Researcher: The target is acyl carrier protein from Cyanophyceae: MTQIQTTSSFTTESIQAWFIAQIAEQTSIDPEDIDVNDRFDNFGLNSARAMLIASRAEKMLGFQLSPSWLWHYPTIAGLSQRLAEEAQQLEADLLQTLDHRNPSPSPQRNRNQINS

The starting nanobody, numbered sequentially along its chain, is: QVQLQESGGGLVQAGGSLRLSCAASGRTFSIGGMGWFRQAPGKEREFVAAIILASGRTYDADSVKGRFAISRDNAKNTVYLQMNSLKPEDTAVYYCAAALVIPLRSGRETELYWGQGTQVTVSS

This is the structural model for those sequences.
């Protein structure tokens, strides 16, 4: 059983709040005026600022964001829900990998080679 | 692709403390979690502690709970294992491990990479 030492679990709500803060920073829109049900393309972000927010999200969450997710989840609310699900699944996978007592399934030397 | 370097092992009296360090280098952007395992002579390698880097959430094996604590310094890609109230049964080679997230065409894979180990010997 995991020992929970942090409040930084990624939930739909925490990811929504994070996107609101990022969009407010990049657009100067008052955070209270950012509607999570609006489409991302309604906030006036240019492509460079959108890519910056996406890069920051990847660093925060620990996984790459598929470009197709914006196609399928074009609002803060929808994307945040999808990302929360993915973040929780990734953390579960990492925990299983780190907690697993059976080292036999570990991949071979290709994972340890410098040029791989 | 990722290299892990442990340090801080050595000889210590029972009841004493040690702090192990594990510095990651190389393609560290793929590391999703790090942890410590140990292997005593004639025994299987066993889990000691882990940290998930994105959330900061930590785990401890029951055998070390309350005595060992894992922590991190993300600025250096380094994790630490603080070991207090050491017992002779803690004697082992301690290995750092990193769990990498490997993107695949249809999903992802998580895999462990291992350091070379550092010896901890607790004398009675």
């Amino acid at each position: 059983m995991t020992q929970i030492q942090t409040t930084s679990s990624f939930t739909t709500e925490s990811i929504q709040a994070w996107f609101i803060a990022q969009i407010a920073e990049q657009t100067s829109i008052d955070p209270e005026d950012i509607d999570v049900n609006d489409r991302f393309d309604n906030f006036g972000l240019n492509s460079a600022r959108a890519m910056l927010i996406a890069s920051r999200a990847e660093k925060m969450l620990g996984f790459q964001l598929s470009p197709s997710w914006l196609w399928h989840y074009p609002t803060i609310a929808g994307l945040s829900q999808r990302l929360a699900e993915e973040a929780q699944q990734l953390e579960a996978d990492l925990l299983q990998t780190l907690d697993h007592r059976n080292p036999s399934p570990s991949p071979q030397r290709n994972r340890n080679q410098i040029n791989s | 692709q990722v290299q892990l370097q442990e340090s801080g092992g050595g000889l210590v009296q029972a009841g004493g403390s040690l702090r192990l360090s594990c510095a990651a280098s190389g393609r560290t952007f793929s590391i999703g979690g790090m942890g410590w395992f140990r292997q005593a002579p004639g025994k299987e390698r066993e889990f000691v502690a882990a940290i998930i880097l994105a959330s900061g959430r930590t785990y401890d094996a029951d055998s070390v709970k309350g005595r060992f604590a894992i922590s991190r310094d993300n600025a250096k890609n380094t994790v630490y294992l603080q070991m207090n109230s050491l017992k002779p049964e803690d004697t082992a080679v301690y290995y750092c491990a990193a769990a990498l997230v490997i993107p695949l065409r249809s999903g992802r894979e998580t895999e462990l990479y291992w350091g070379q180990g550092t010896q901890v010997t607790v004398s009675s």

Modeller: The structures and binding effects here, however plausible, are computed predictions rather than measurements.

Researcher: Does the M34→V variant outperform the starting design, our first reference?

Modeller: It is predicted to, and becomes the reference. Both side chains at this CDR1 position only graze target L98. The binder shifts, but the contacts don't explain the gain.

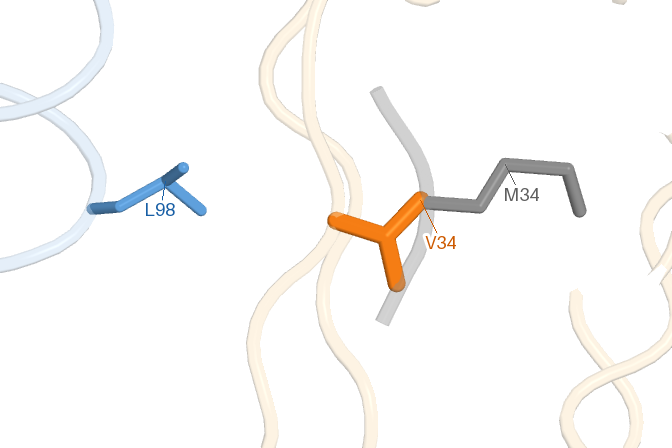
M34→V beside target L98, with the old side chain gray, the new one orange and target residues blue. Each close-up shows one of several predicted models, with close polar atoms joined by dashes; the text counts only contacts that most of the models share.

Researcher: Would G33→W compromise the binder's hold?

Modeller: Yes, severely, in the prediction. This CDR1 glycine lightly touches target L94 and L98, and with tryptophan no reliable binding arrangement emerges. The large ring probably lacks room.

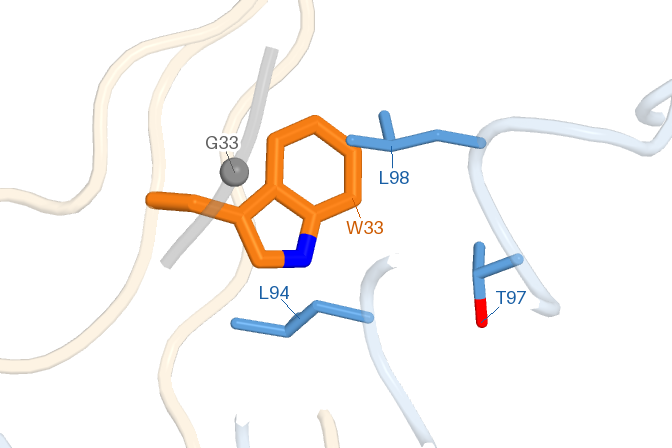
G33→W near target L94, T97 and L98.

Researcher: Do Y59→I and Y113→W together make the binder less effective?

Modeller: No, predicted binding is about equal, so neither is kept. In CDR2, isoleucine retains contact with target L95 and trades tyrosine's hydrogen bond to target E91 for packing against target I4. In CDR3, previously unengaged position 113 reaches target R111 and I114.

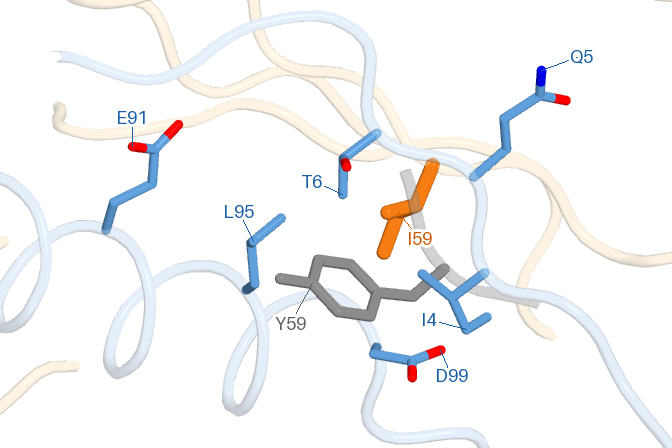
Y59→I near target I4, E91 and L95.

Researcher: Would G33→S with R108→L hurt the grip?

Modeller: Yes, the modelled grip is far weaker, with no dependable placement. Leucine cannot form the CDR3 arginine's salt bridges to target E86 and D93, while serine adds a polar group near target L94 and L98. Either could contribute.

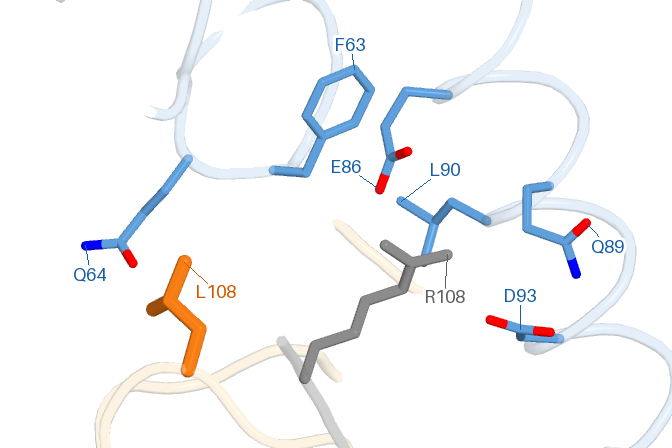
R108→L overlaid on the reference pose, near target E86, L90 and D93.

Researcher: Is L112→Q a gain or a loss?

Modeller: A wash in the prediction, so leucine stays. This CDR3 glutamine still rests against target T97 and adds a hydrogen bond to its backbone, perhaps just repaying the cost of shedding water.

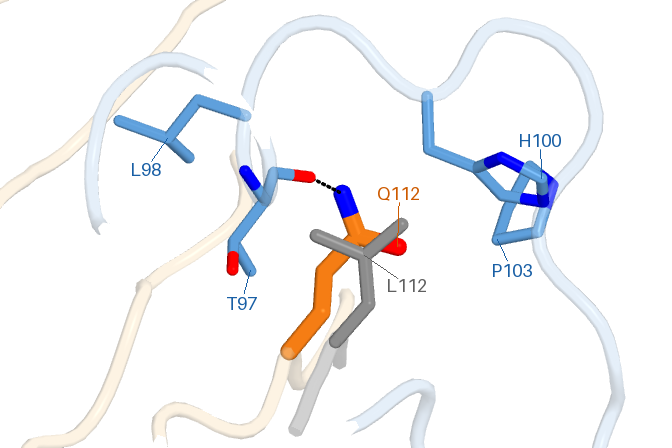
L112→Q near target T97 and L98.

Researcher: Does the variant with G33→R and R108→Y outperform the reference?

Modeller: No, it is predicted to fall far short, and cannot be placed reliably. Arginine probably crowds target L94 and L98, and tyrosine lacks the charge to pair with target E86 and D93.

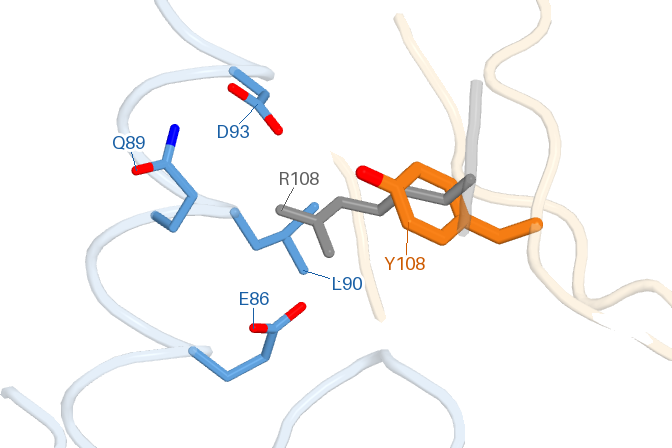
R108→Y overlaid on the reference pose, near target E86, L90 and D93.

Researcher: Would A99→K compromise the hold?

Modeller: Yes, a large loss is predicted. This CDR3 alanine sits against target L98, whereas lysine yields no trustworthy complex. A long, charged side chain probably fits that hydrophobic surface poorly.

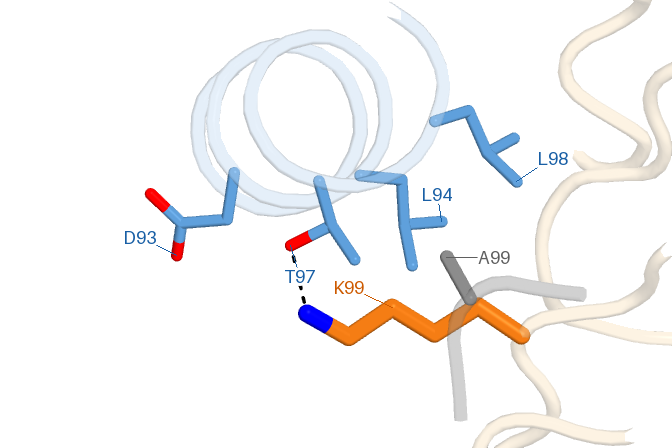
A99→K near target L94, T97 and L98.

Researcher: Does S55→Q render the binder less effective?

Modeller: No, it is modelled as about equally effective, and serine stays. This CDR2 position keeps touching target F10. Its hydrogen bond to target E91 gives way to packing, and a backbone hydrogen bond forms with target S8, apparently an even trade.

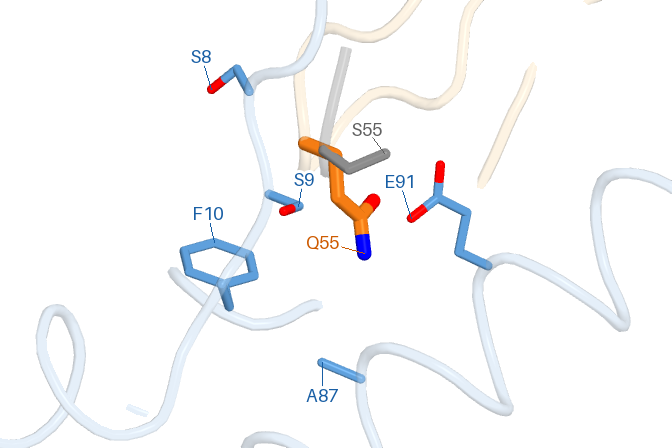
S55→Q near target S8, F10 and E91.

Researcher: Would R108→L alone hurt the grip?

Modeller: Yes, predicted binding weakens, so arginine stays. Leucine keeps contact with target L90 and reaches target F63, but loses both salt bridges, suggesting that charge matters here. The loss is larger when G33→S accompanies it, which implicates that serine too.

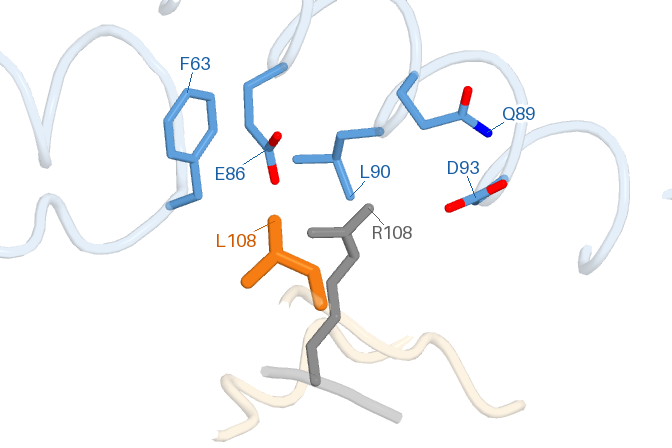
R108→L near target F63, E86, L90 and D93.

Researcher: Is R57→S a gain or a loss?

Modeller: Neither, by the prediction, and the reference stands. In CDR2, a hydrogen bond replaces the salt bridge to target E91, so this positive charge seems dispensable.

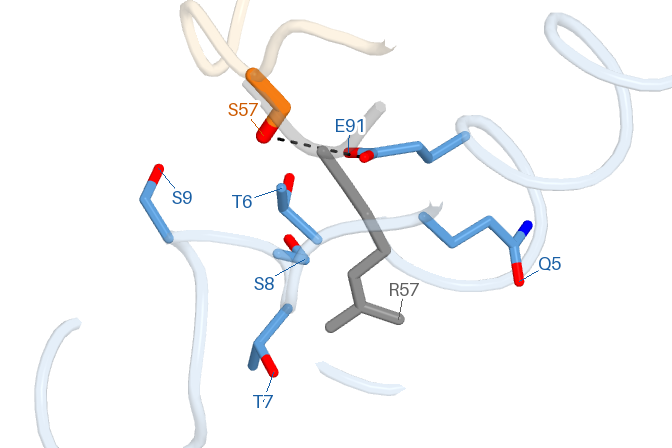
R57→S near target S8, S9 and E91.

Researcher: Does the T58→A variant outperform the reference?

Modeller: No, predicted performance is on par, and threonine stays. This CDR2 position merely brushes the target, at Q5 before and T7 afterward. Binder S55 loses its hydrogen bond to target E91 without evident cost.

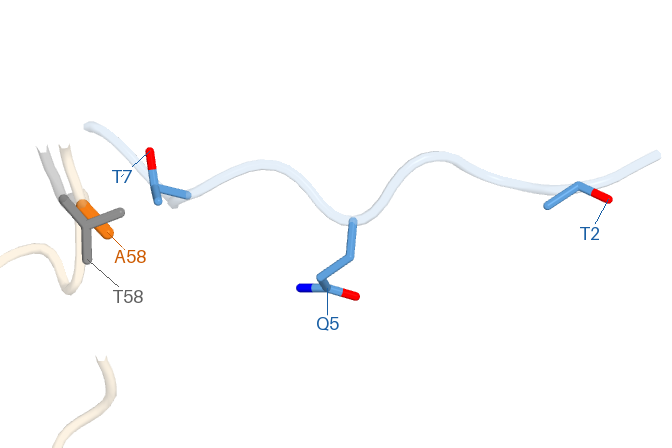
T58→A near target Q5 and T7.

Researcher: Would G33→A compromise the hold?

Modeller: Unlikely; the hold is predicted to tighten, and this becomes the reference. Alanine packs against target L94, which glycine only skims, suggesting that a methyl group fills a small gap. As the binder shifts, its A99 gains contact with target T97 and its S55 loses the hydrogen bond to target E91.

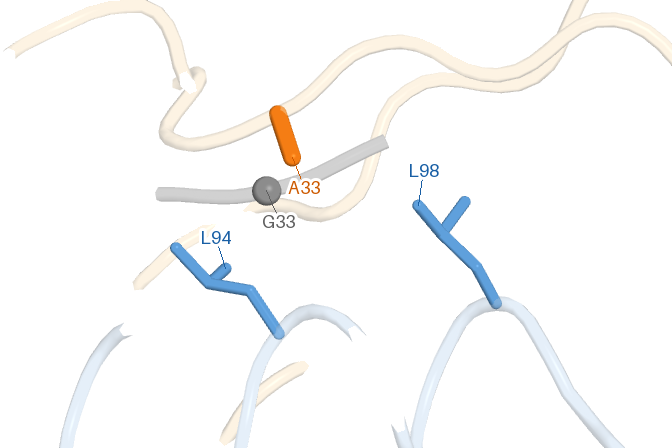
G33→A beside target L94 and L98.

Researcher: Do R57→N and L112→S make the binder less effective?

Modeller: No, more effective in the prediction, and both carry forward. Asparagine replaces the salt bridge to target E91 with a hydrogen bond and packs against target S9 and E91. Serine largely gives up leucine's contact with target T97, while binder R45 and W114 reach target P103 and R101, respectively. Neither edit can take sole credit.

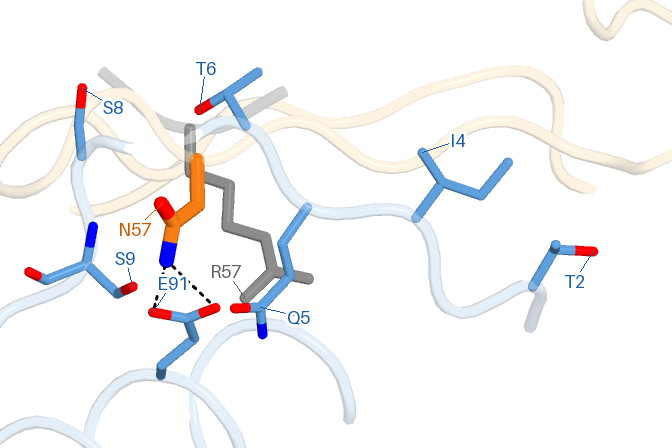
R57→N near target S9 and E91.

Researcher: Would G35→E with N57→D hurt the grip?

Modeller: Yes, predicted binding drops sharply, leaving no credible arrangement. In CDR1, G35 lies just within reach of target L98, where glutamate's bulk and charge may be unwelcome. Aspartate also puts a charge near target E91, and this variant cannot separate the effects.

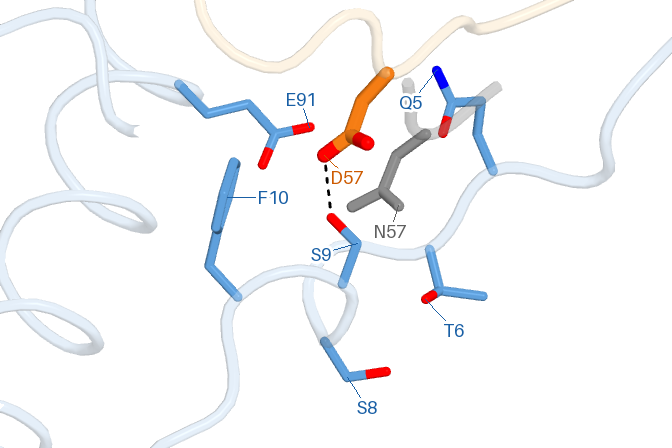
N57→D near target S9, F10 and E91.

Researcher: Is S55→V with P103→A a gain or a loss?

Modeller: A large predicted loss. Valine still meets target F10, but the reference's backbone hydrogen bond to target S8 disappears. In CDR3, alanine scarcely reaches target Q64, against which proline rests. Binder W114 also loses target R101 and N102. Either edit could be responsible.

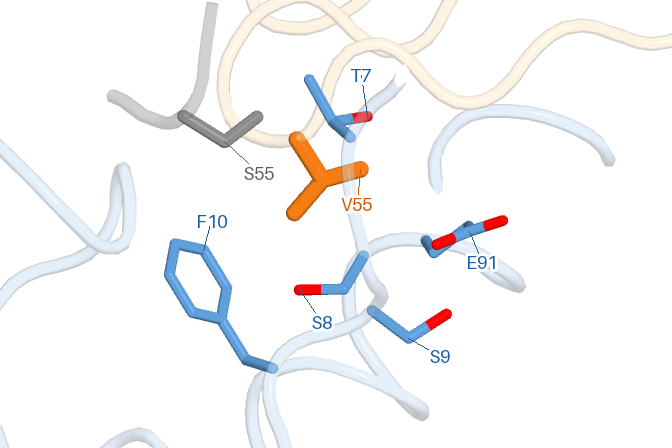
S55→V near target S8, F10 and E91.

Researcher: Does the variant with N57→D and A97→P outperform the reference?

Modeller: Yes, it is predicted to, and becomes the reference. Aspartate loses the hydrogen bond to target E91 and sits near that like charge, but hydrogen-bonds to the side chain and backbone of target S9. In CDR3, proline turns a glancing touch on target L98 into packing. Binder F47 and Y59 also reach target I4. The credit cannot be divided, but aspartate's tolerance here points to G35→E as the likelier cause of the earlier loss.

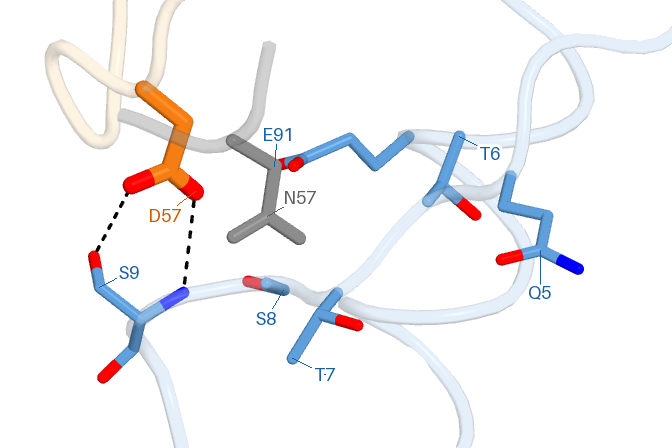
N57→D near target S8, S9 and E91.

Researcher: Would I52→H compromise the hold?

Modeller: Yes, greatly, as modelled. This CDR2 isoleucine lies against target E91, L94 and L95, while histidine makes no lasting contact, and binder A33 loses target L94. A polar ring probably suits these leucines poorly.

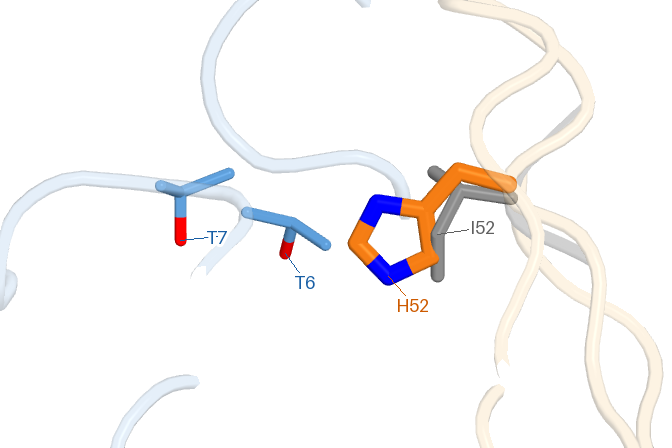
I52→H with the reference overlaid on the new pose, near target T6 and T7.

Researcher: Do I52→T and D57→Q render the binder less effective?

Modeller: Yes, far less in the prediction. Threonine keeps target E91 but loses both leucines, and glutamine loses aspartate's contacts, including the bonds to target S9. Lost packing and lost hydrogen bonds may both matter.

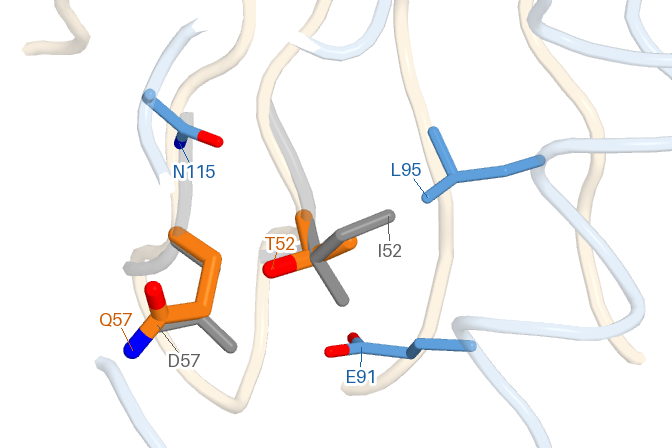
I52→T and D57→Q with the reference overlaid on the new pose, near target E91, L95 and N115.

Researcher: Which design is best overall?

Modeller: The one carrying G33→A, M34→V, R57→D, A97→P and L112→S. Its interface is modelled confidently, and it is predicted to bind far better than the start. Its sequence is: QVQLQESGGGLVQAGGSLRLSCAASGRTFSIGAVGWFRQAPGKEREFVAAIILASGDTYDADSVKGRFAISRDNAKNTVYLQMNSLKPEDTAVYYCPAALVIPLRSGRETESYWGQGTQVTVSS

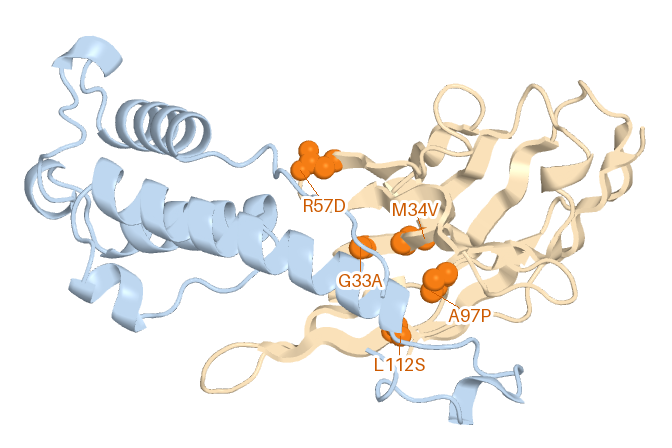
The final complex, with the target pale blue, the binder pale orange and side chains that differ from the start as orange spheres.

Researcher: What does this target want from a binder?

Modeller: The predictions favor close hydrophobic packing on the target helix bearing L94, L95 and L98, supplied by binder A33, F37, I52, P97 and A99. Binder positions 33 and 99 suit alanine, and 52 suits a branched, nonpolar side chain. They also favor a positive charge at binder 108, facing target E86 and D93, and valine over methionine at binder 34, for unclear reasons.

Around target E91 and the target's N-terminal loop, the favored design makes hydrogen bonds through S55, D57 and Y59, though each position accepts some substitutions. Binder D57, P97 and S112 have support only from paired edits.

The predictions argue against bulk, and probably polarity, at binder 33, lysine at 99, polar replacements at 52 and removing the charge at 108. Glutamate at binder 35 is suspect, and S55→V with P103→A is best avoided.